User: The target is small ribosomal subunit protein eS6 from Halarchaeum: MATFNVVVADPAEGAAYPIEVEGQDANRFIGRNIGDEVDGDAVGLTGCTLEITGGSDEAGRPMRGDVSGPGLESVLVKEESVGYNPERDGERRRISVRGSEVSDATVQINAKVTETGDESVASLLGEDEEEADEADE

The starting design is a 73-residue minibinder: GPTEEVSRLLNILEAGLPQSQKINAAIRKAKKESPEALRAAQLERMDHTEFMREILKQLDEAIERRERERAAQ

This is the structural model for those sequences.
Amino acid sequence: MATFNVVVADPAEGAAYPIEVEGQDANRFIGRNIGDEVDGDAVGLTGCTLEITGGSDEAGRPMRGDVSGPGLESVLVKEESVGYNPERDGERRRISVRGSEVSDATVQINAKVTETGDESVASLLGEDEEEADEADE
Amino acid sequence: GPTEEVSRLLNILEAGLPQSQKINAAIRKAKKESPEALRAAQLERMDHTEFMREILKQLDEAIERRERERAAQ
Repeated sequence: MATFNVVVADPAEGAAYPIEVEGQDANRFIGRNIGDEVDGDAVGLTGCTLEITGGSDEAGRPMRGDVSGPGLESVLVKEESVGYNPERDGERRRISVRGSEVSDATVQINAKVTETGDESVASLLGEDEEEADEADE
Repeated sequence: GPTEEVSRLLNILEAGLPQSQKINAAIRKAKKESPEALRAAQLERMDHTEFMREILKQLDEAIERRERERAAQ
């Protein structure tokens, strides 16, 4: 069963909300890619639409939108020295990146709200003052 | 120049993976401490993920600039 930390940015309010999803809600993200929309119901934001903007796996490898599928891709870069340095000329360095597709290897999903319904994101998540009144008892 | 920029960006990317592991550990610790600590750590992981993605983009651009300079010589 997949579990994701989804952080939803709300550009209208300039706020971000970390939401842990699992089970059926997490399944709503599986198979989606960077740039895809997801119904906000998956994170408790009924009436909202989200866009996946990025993510990473447990090792911290970032998802890269131009890499198809959920797998790893090695980025090989030929490193060159400034000036003459024969010990380092022609050496290749390797960095791994995660593909653009959300899978059970994913741990972090960054998303943004692209459409809202009748209620604000803060209200839906109970982040405004009215939803925190249990502390007044 | 572009050659120094490519090396600098690669160093940042390589350092970013162990930093991500530290942030993951911080999240696990914060879960035991308070909801406020957890939220802060989760937002830090979001920021770090976005940072790494931006560094990858800059690396691609720096590699392209390096190739253009070579072609111009």

Where does it sit?

Model: Two binder helices lie across the target's strands and loops, including the Asp57–Arg64 and Lys78–Val82 stretches. All structures and binding changes here are computed, not measured. Each variant is compared with the baseline, the best design so far.

User: In the binder's first helix, Ser7 hydrogen-bonds to target Glu79, and Ser20 grazes target Ala59 and Gly60. Would S7M with S20L be a predicted upgrade for binding?

Model: No, a large downgrade, with no reliable bound pose. Methionine gives up the hydroxyl, and leucine may crowd the target loop, but either could be responsible.

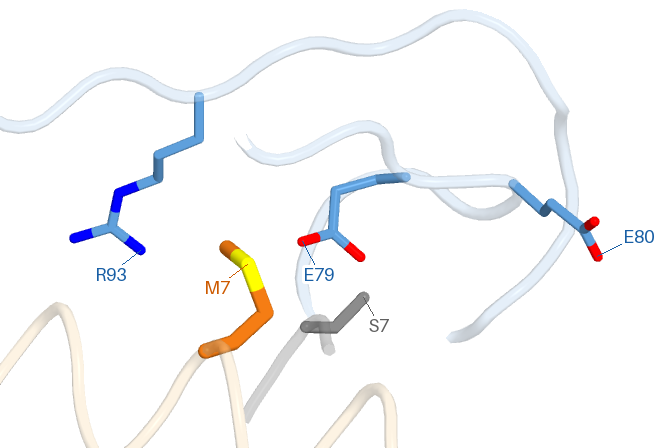
S7M near target Glu79, Glu80 and Arg93, with the old side chain gray, the new one orange and target residues blue. In every panel, a dashed line is a polar contact in that particular model; the text goes by what most predictions agree on, which may be fewer bonds.

User: Leu56, in the second helix, rests against target Pro62 and Val97. Would the model prefer L56W over the baseline?

Model: No, the baseline is predicted to bind far better. The variant finds no convincing placement, probably because tryptophan is too bulky for the space leucine fills.

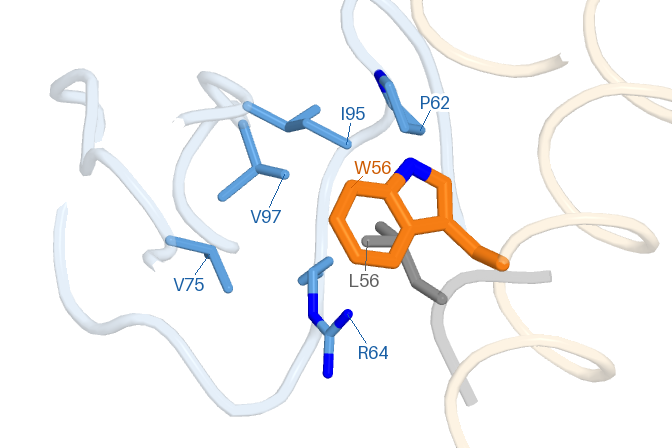
L56W with target Pro62, Arg64, Val75, Ile95 and Val97.

User: Lys31, in the first helix, forms a salt bridge with target Glu20. Is K31Y expected to enhance or reduce affinity?

Model: It is expected to reduce it. Tyrosine lies against Glu20 and hydrogen-bonds to it, but the charge pairing is gone, as is binder Gln42's hydrogen bond to target Asn5. A neutral donor seems a poor replacement for the positive charge.

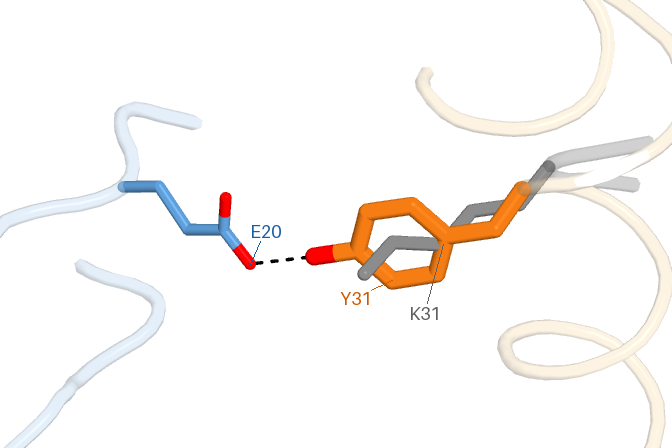
K31Y beside target Glu20.

User: Met46, in the second helix, contacts target Val7, Ala16 and Asn110, and its backbone hydrogen-bonds to Asn110. Does M46K make the modelled binder less sticky?

Model: Yes, far less sticky in the prediction, with no dependable pose. Lysine would probably bury a charge against a largely nonpolar patch of strand.

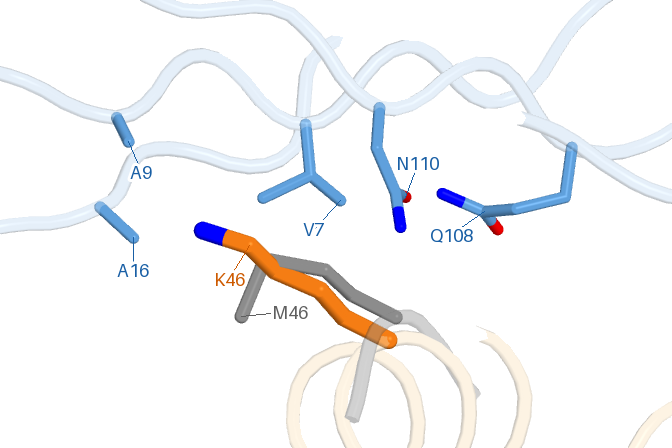
M46K overlaid on the baseline pose, with target Val7, Ala16 and Asn110.

User: Ile63, later in that helix, leans on target Val77. With I63V, does the binder hold on any differently?

Model: Not really; the predicted hold is about the same. Valine only brushes Val77, so close packing here appears dispensable. Ile63 stays.

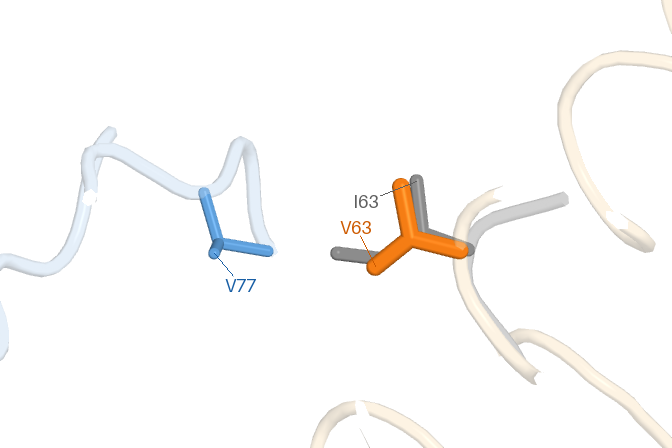
I63V beside target Val77.

User: Suppose K31E replaces the lysine paired with target Glu20, while L59D replaces a second-helix leucine that skims target Val77. Is that an upgrade?

Model: No, a large predicted downgrade, and the complex cannot be placed with confidence. Glutamate would face a like charge, and aspartate would bring charge near a hydrophobic side chain. Both are plausible causes, and this pair cannot separate them.

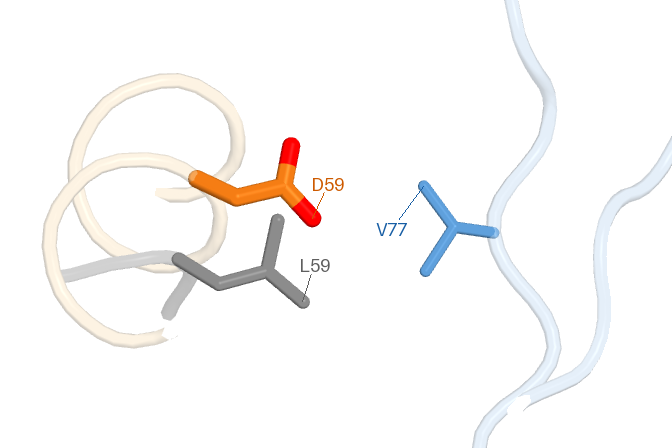
L59D overlaid on the baseline pose, beside target Val77.

User: Arg53, in the second helix, makes only glancing contact with target Thr53, Pro62 and Met63. Would R53M be preferred for engaging the target?

Model: Yes, it is predicted to bind better, and it becomes the baseline. Methionine settles against target Gly54, although binder Gln42 loses its hydrogen bond to target Asn5. Glycine leaves the strand's surface exposed, which may suit a flexible nonpolar chain better than an arginine without a charged partner.

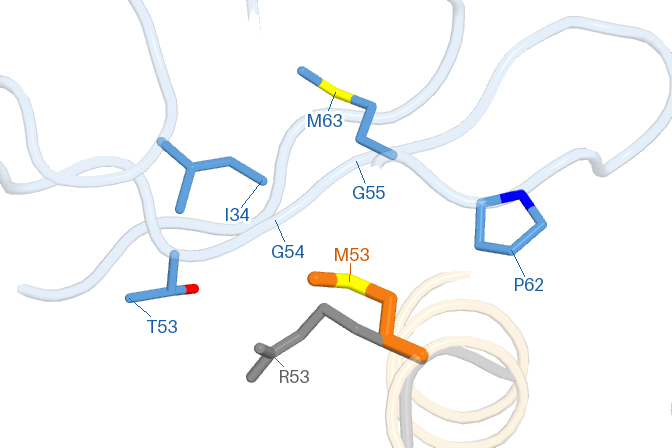
R53M with target Thr53, Gly54, Pro62 and Met63.

User: Back at binder Ile63, which rests on target Val77, is I63K expected to raise or lower affinity?

Model: It is expected to lower it. Lysine hydrogen-bonds to the backbone of target Val75, but the first helix loses contacts: Thr3 with target Glu80, Ser7 with Glu79, and Leu10 with Val77. Since valine is tolerated, the trouble is probably the long, charged chain unsettling its surroundings.

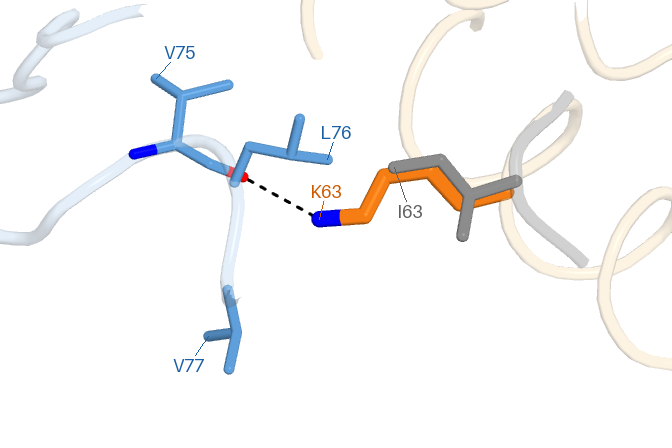
I63K with target Val75, Leu76 and Val77.

User: Arg39, in the second helix, lies on target Pro18 and forms a salt bridge with Glu127. Is the binder less sticky with R39K?

Model: No, it is predicted to be about equally sticky. Lysine keeps both interactions, suggesting that either long, positive side chain serves. The baseline keeps arginine.

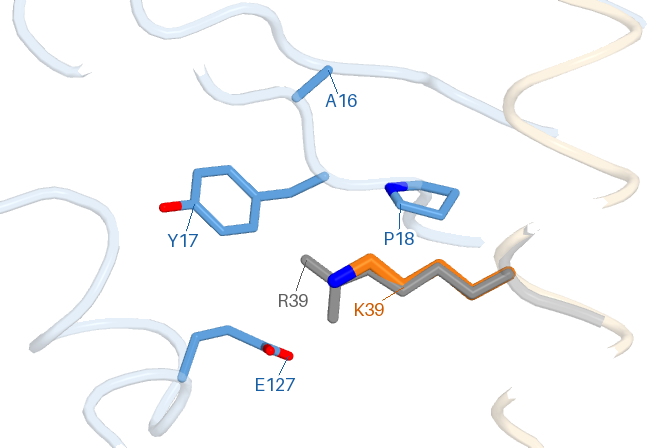
R39K with target Pro18 and Glu127.

User: Binder Asn11 hydrogen-bonds to target Arg93, and binder Met53 sits on target Gly54. Do N11Q and M53F together change the hold?

Model: Yes, the modelled binder loses much of its hold and has no trustworthy pose. Glutamine's extra length could spoil the hydrogen bond, or a rigid ring might not fit where methionine does. Neither substitution can be blamed individually.

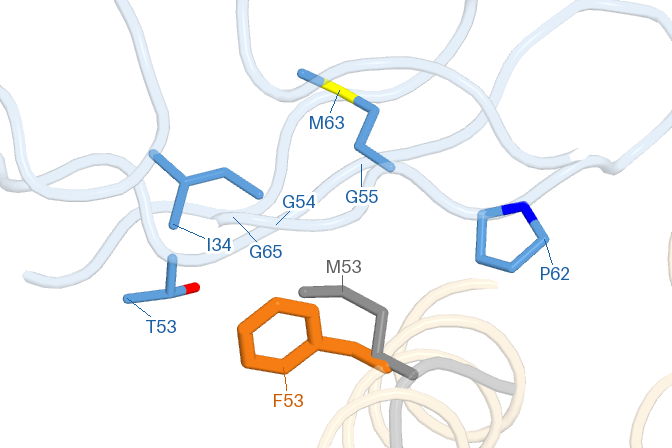
M53F with target Thr53, Gly54, Pro62 and Met63.

User: Leu17, in the first helix, covers target Gly60 and Arg61. Suppose someone swaps in L17Q. Would that be an upgrade?

Model: No, a predicted downgrade. Glutamine just grazes target Ala59, and binder Gln21 loses its hydrogen bond to the backbone of target Glu58. Leucine's nonpolar bulk probably seats the helix on this loop and helps align that bond.

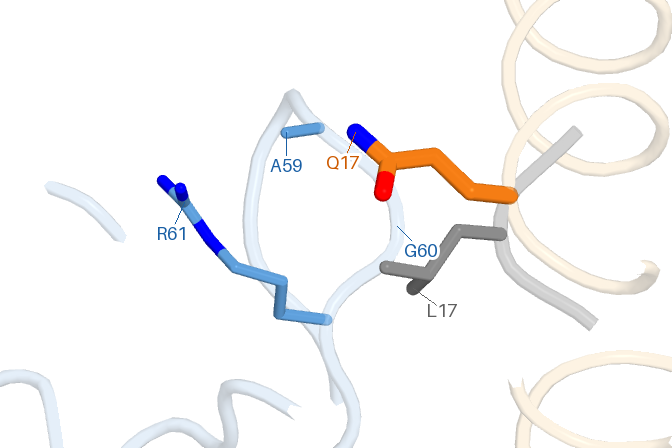
L17Q with target Ala59, Gly60 and Arg61.

User: Thr3, at the start of the first helix, touches target Glu80, while Asp47 in the second has no lasting target contact. Would T3D with D47E be preferred over the baseline?

Model: Yes, the pair is predicted to bind better, and both are carried forward. Asp3 still touches Glu80, and Glu47 still has no steady partner. The contacts don't explain the gain, and neither substitution can take the credit alone.

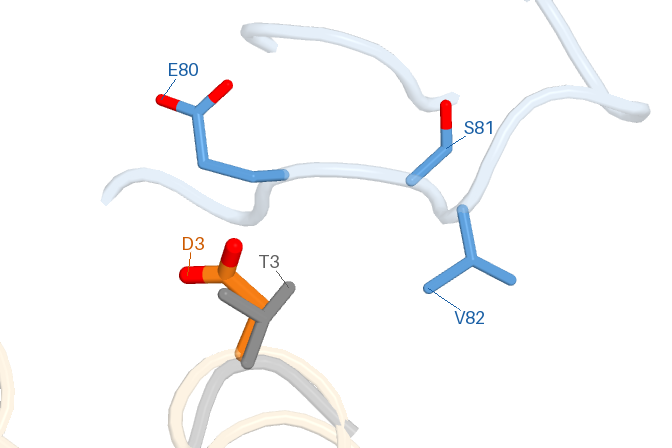
T3D with target Glu80, Ser81 and Val82.

User: Binder Ser20 lightly touches target Ala59 and Gly60. Is S20A expected to enhance or reduce affinity?

Model: It is expected to enhance it, and it joins the baseline. Alanine makes the same light contact, while binder Arg45 trades its hydrogen bond to target Gln108 for bonds to Ser56 and the Asp57 backbone. A small, helix-favoring residue may let the binder settle better against this loop, though the link is indirect.

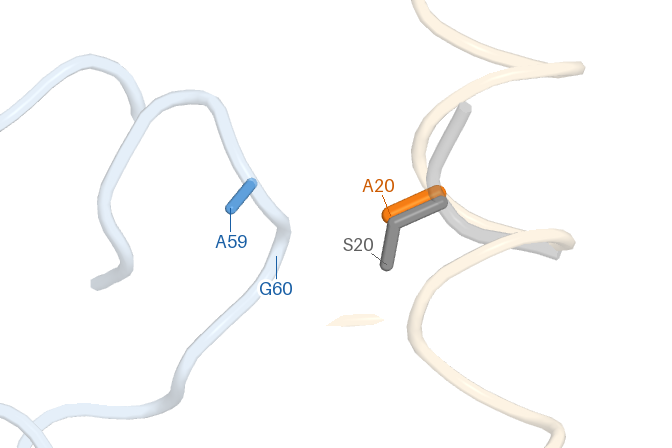
S20A beside target Ala59 and Gly60.

User: Binder Asp3 sits against target Glu80. Does D3G make the binder less sticky?

Model: No, predicted stickiness is about the same. Glycine makes no persistent target contact, so that interaction seems to contribute little. Asp3 stays.

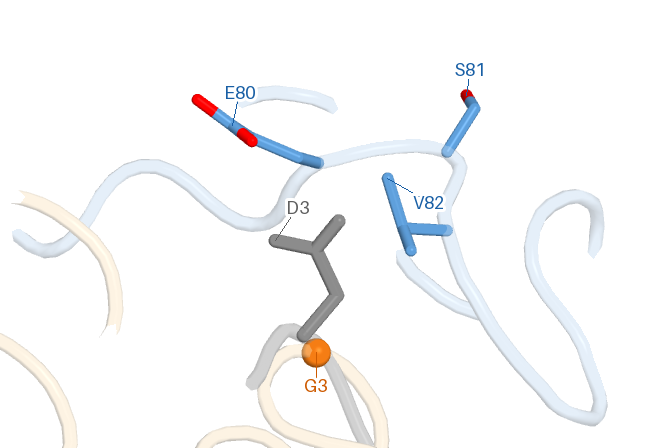
D3G with target Glu80, Ser81 and Val82.

User: Glu14, in the first helix, forms a salt bridge with target Arg93. Does the binder hold on differently with E14F?

Model: Yes, its predicted hold is far weaker, and no credible pose emerges. Phenylalanine removes the arginine's negative partner and adds a bulky ring, either of which could disrupt the fit.

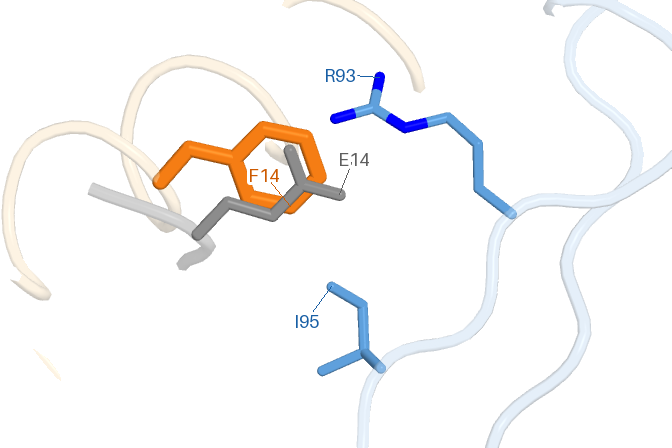
E14F overlaid on the baseline pose, with target Arg93 and Ile95.

User: Suppose binder Asp3, next to target Glu80, gets D3N instead. Is that an upgrade?

Model: No, more of a wash in the prediction, so the baseline stands. Asparagine keeps the Glu80 contact. Together with the glycine variant, this suggests that a negative charge here is unimportant.

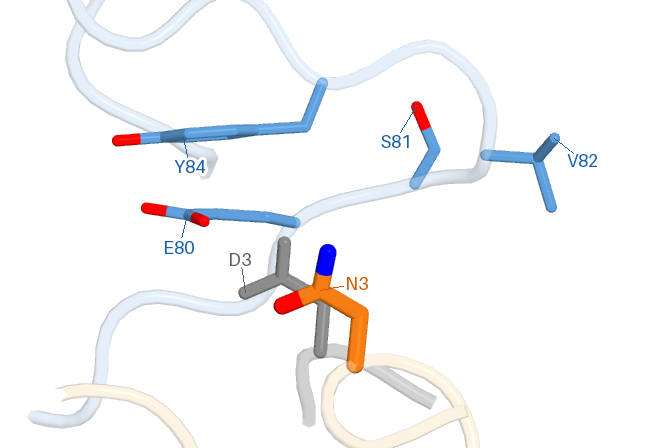
D3N with target Glu80, Ser81, Val82 and Tyr84.

User: Binder Glu14 pairs with target Arg93, and Asp60 in the second helix pairs with target Arg64. Would E14W with D60T be preferred?

Model: No, the baseline is predicted to bind far better, and the variant has no reliable placement. Both substitutions remove an arginine's acidic partner. E14F suggests that an aromatic residue at position 14 could be enough to cause this, leaving the effect of D60T unknown.

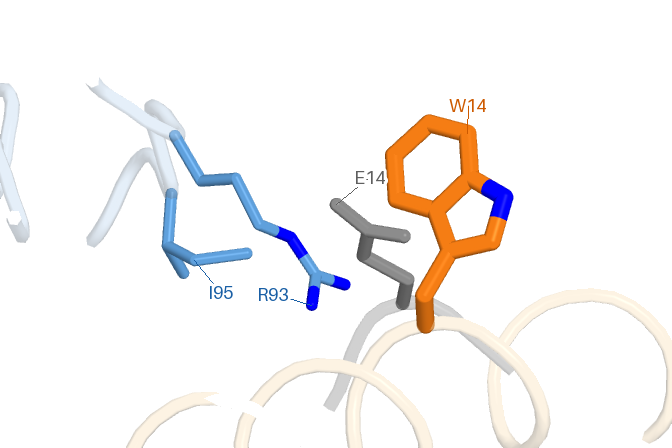
E14W overlaid on the baseline pose, with target Arg93 and Ile95.

User: Leu13, in the first helix, rests on target Ile95. Is L13Y expected to enhance or reduce affinity?

Model: It is expected to do neither, so leucine stays. Tyrosine keeps the Ile95 contact, reaches target Pro62 and hydrogen-bonds to the backbone of target Ser96, while binder Leu56 loses its contact with target Arg64. There seems to be room for the ring, but the gains and the loss may cancel.

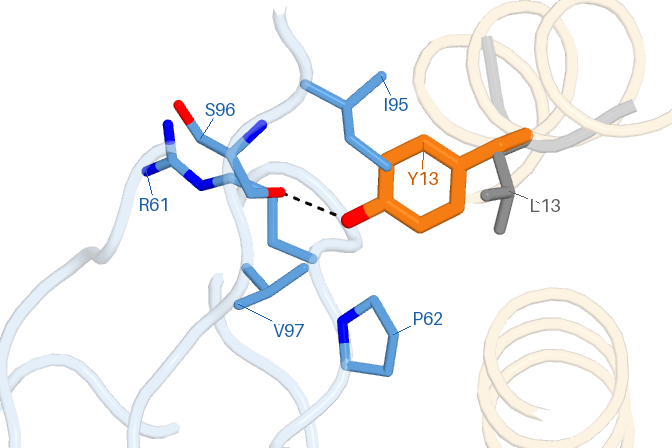
L13Y with target Pro62, Ile95 and Ser96.

User: Which design comes out best overall?

Model: The one carrying T3D, S20A, D47E and R53M. It is predicted to bind far better than the start, with a confidently modelled interface: GPDEEVSRLLNILEAGLPQAQKINAAIRKAKKESPEALRAAQLERMEHTEFMMEILKQLDEAIERRERERAAQ

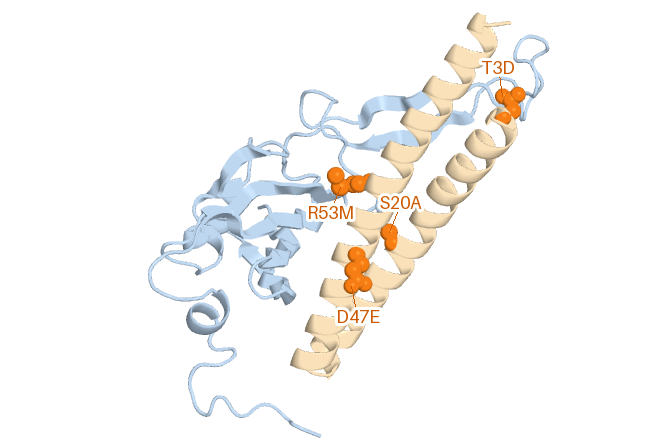
The whole final complex, with the target pale blue, the binder pale orange and side chains that differ from the start as orange spheres.

User: What does this target want from a binder?

Model: The predictions favor nonpolar side chains of moderate size at the main packing sites: binder Leu17 on target Gly60 and Arg61, Met46 on Val7 and Asn110, Met53 on Gly54, and Leu56 on Val97. Binder Leu10, never varied, also covers target Val77, Arg93 and Ile95. Small alanine is favored at binder position 20, beside the target loop.

Around that packing, they favor complementary charges, most clearly binder Glu14 opposite target Arg93 and Lys31 opposite Glu20. The best design also pairs binder Arg39 with target Glu127, where lysine serves equally, and Asp60 with Arg64. Its hydrogen bonds include binder Ser7 to target Glu79, Asn11 to Arg93, and Gln21 and Asn24 to the Glu58 backbone, though none of these binder residues is varied alone.

Binder position 3 is permissive, 13 accepts tyrosine, and 63 accepts valine. The predictions disfavor lysine at 46 or 63, glutamine at 17, tryptophan at 56, and aromatic rings in place of the charges at 14 and 31. A new hydrogen bond does not by itself improve predicted binding when it costs a salt bridge or neighboring contacts.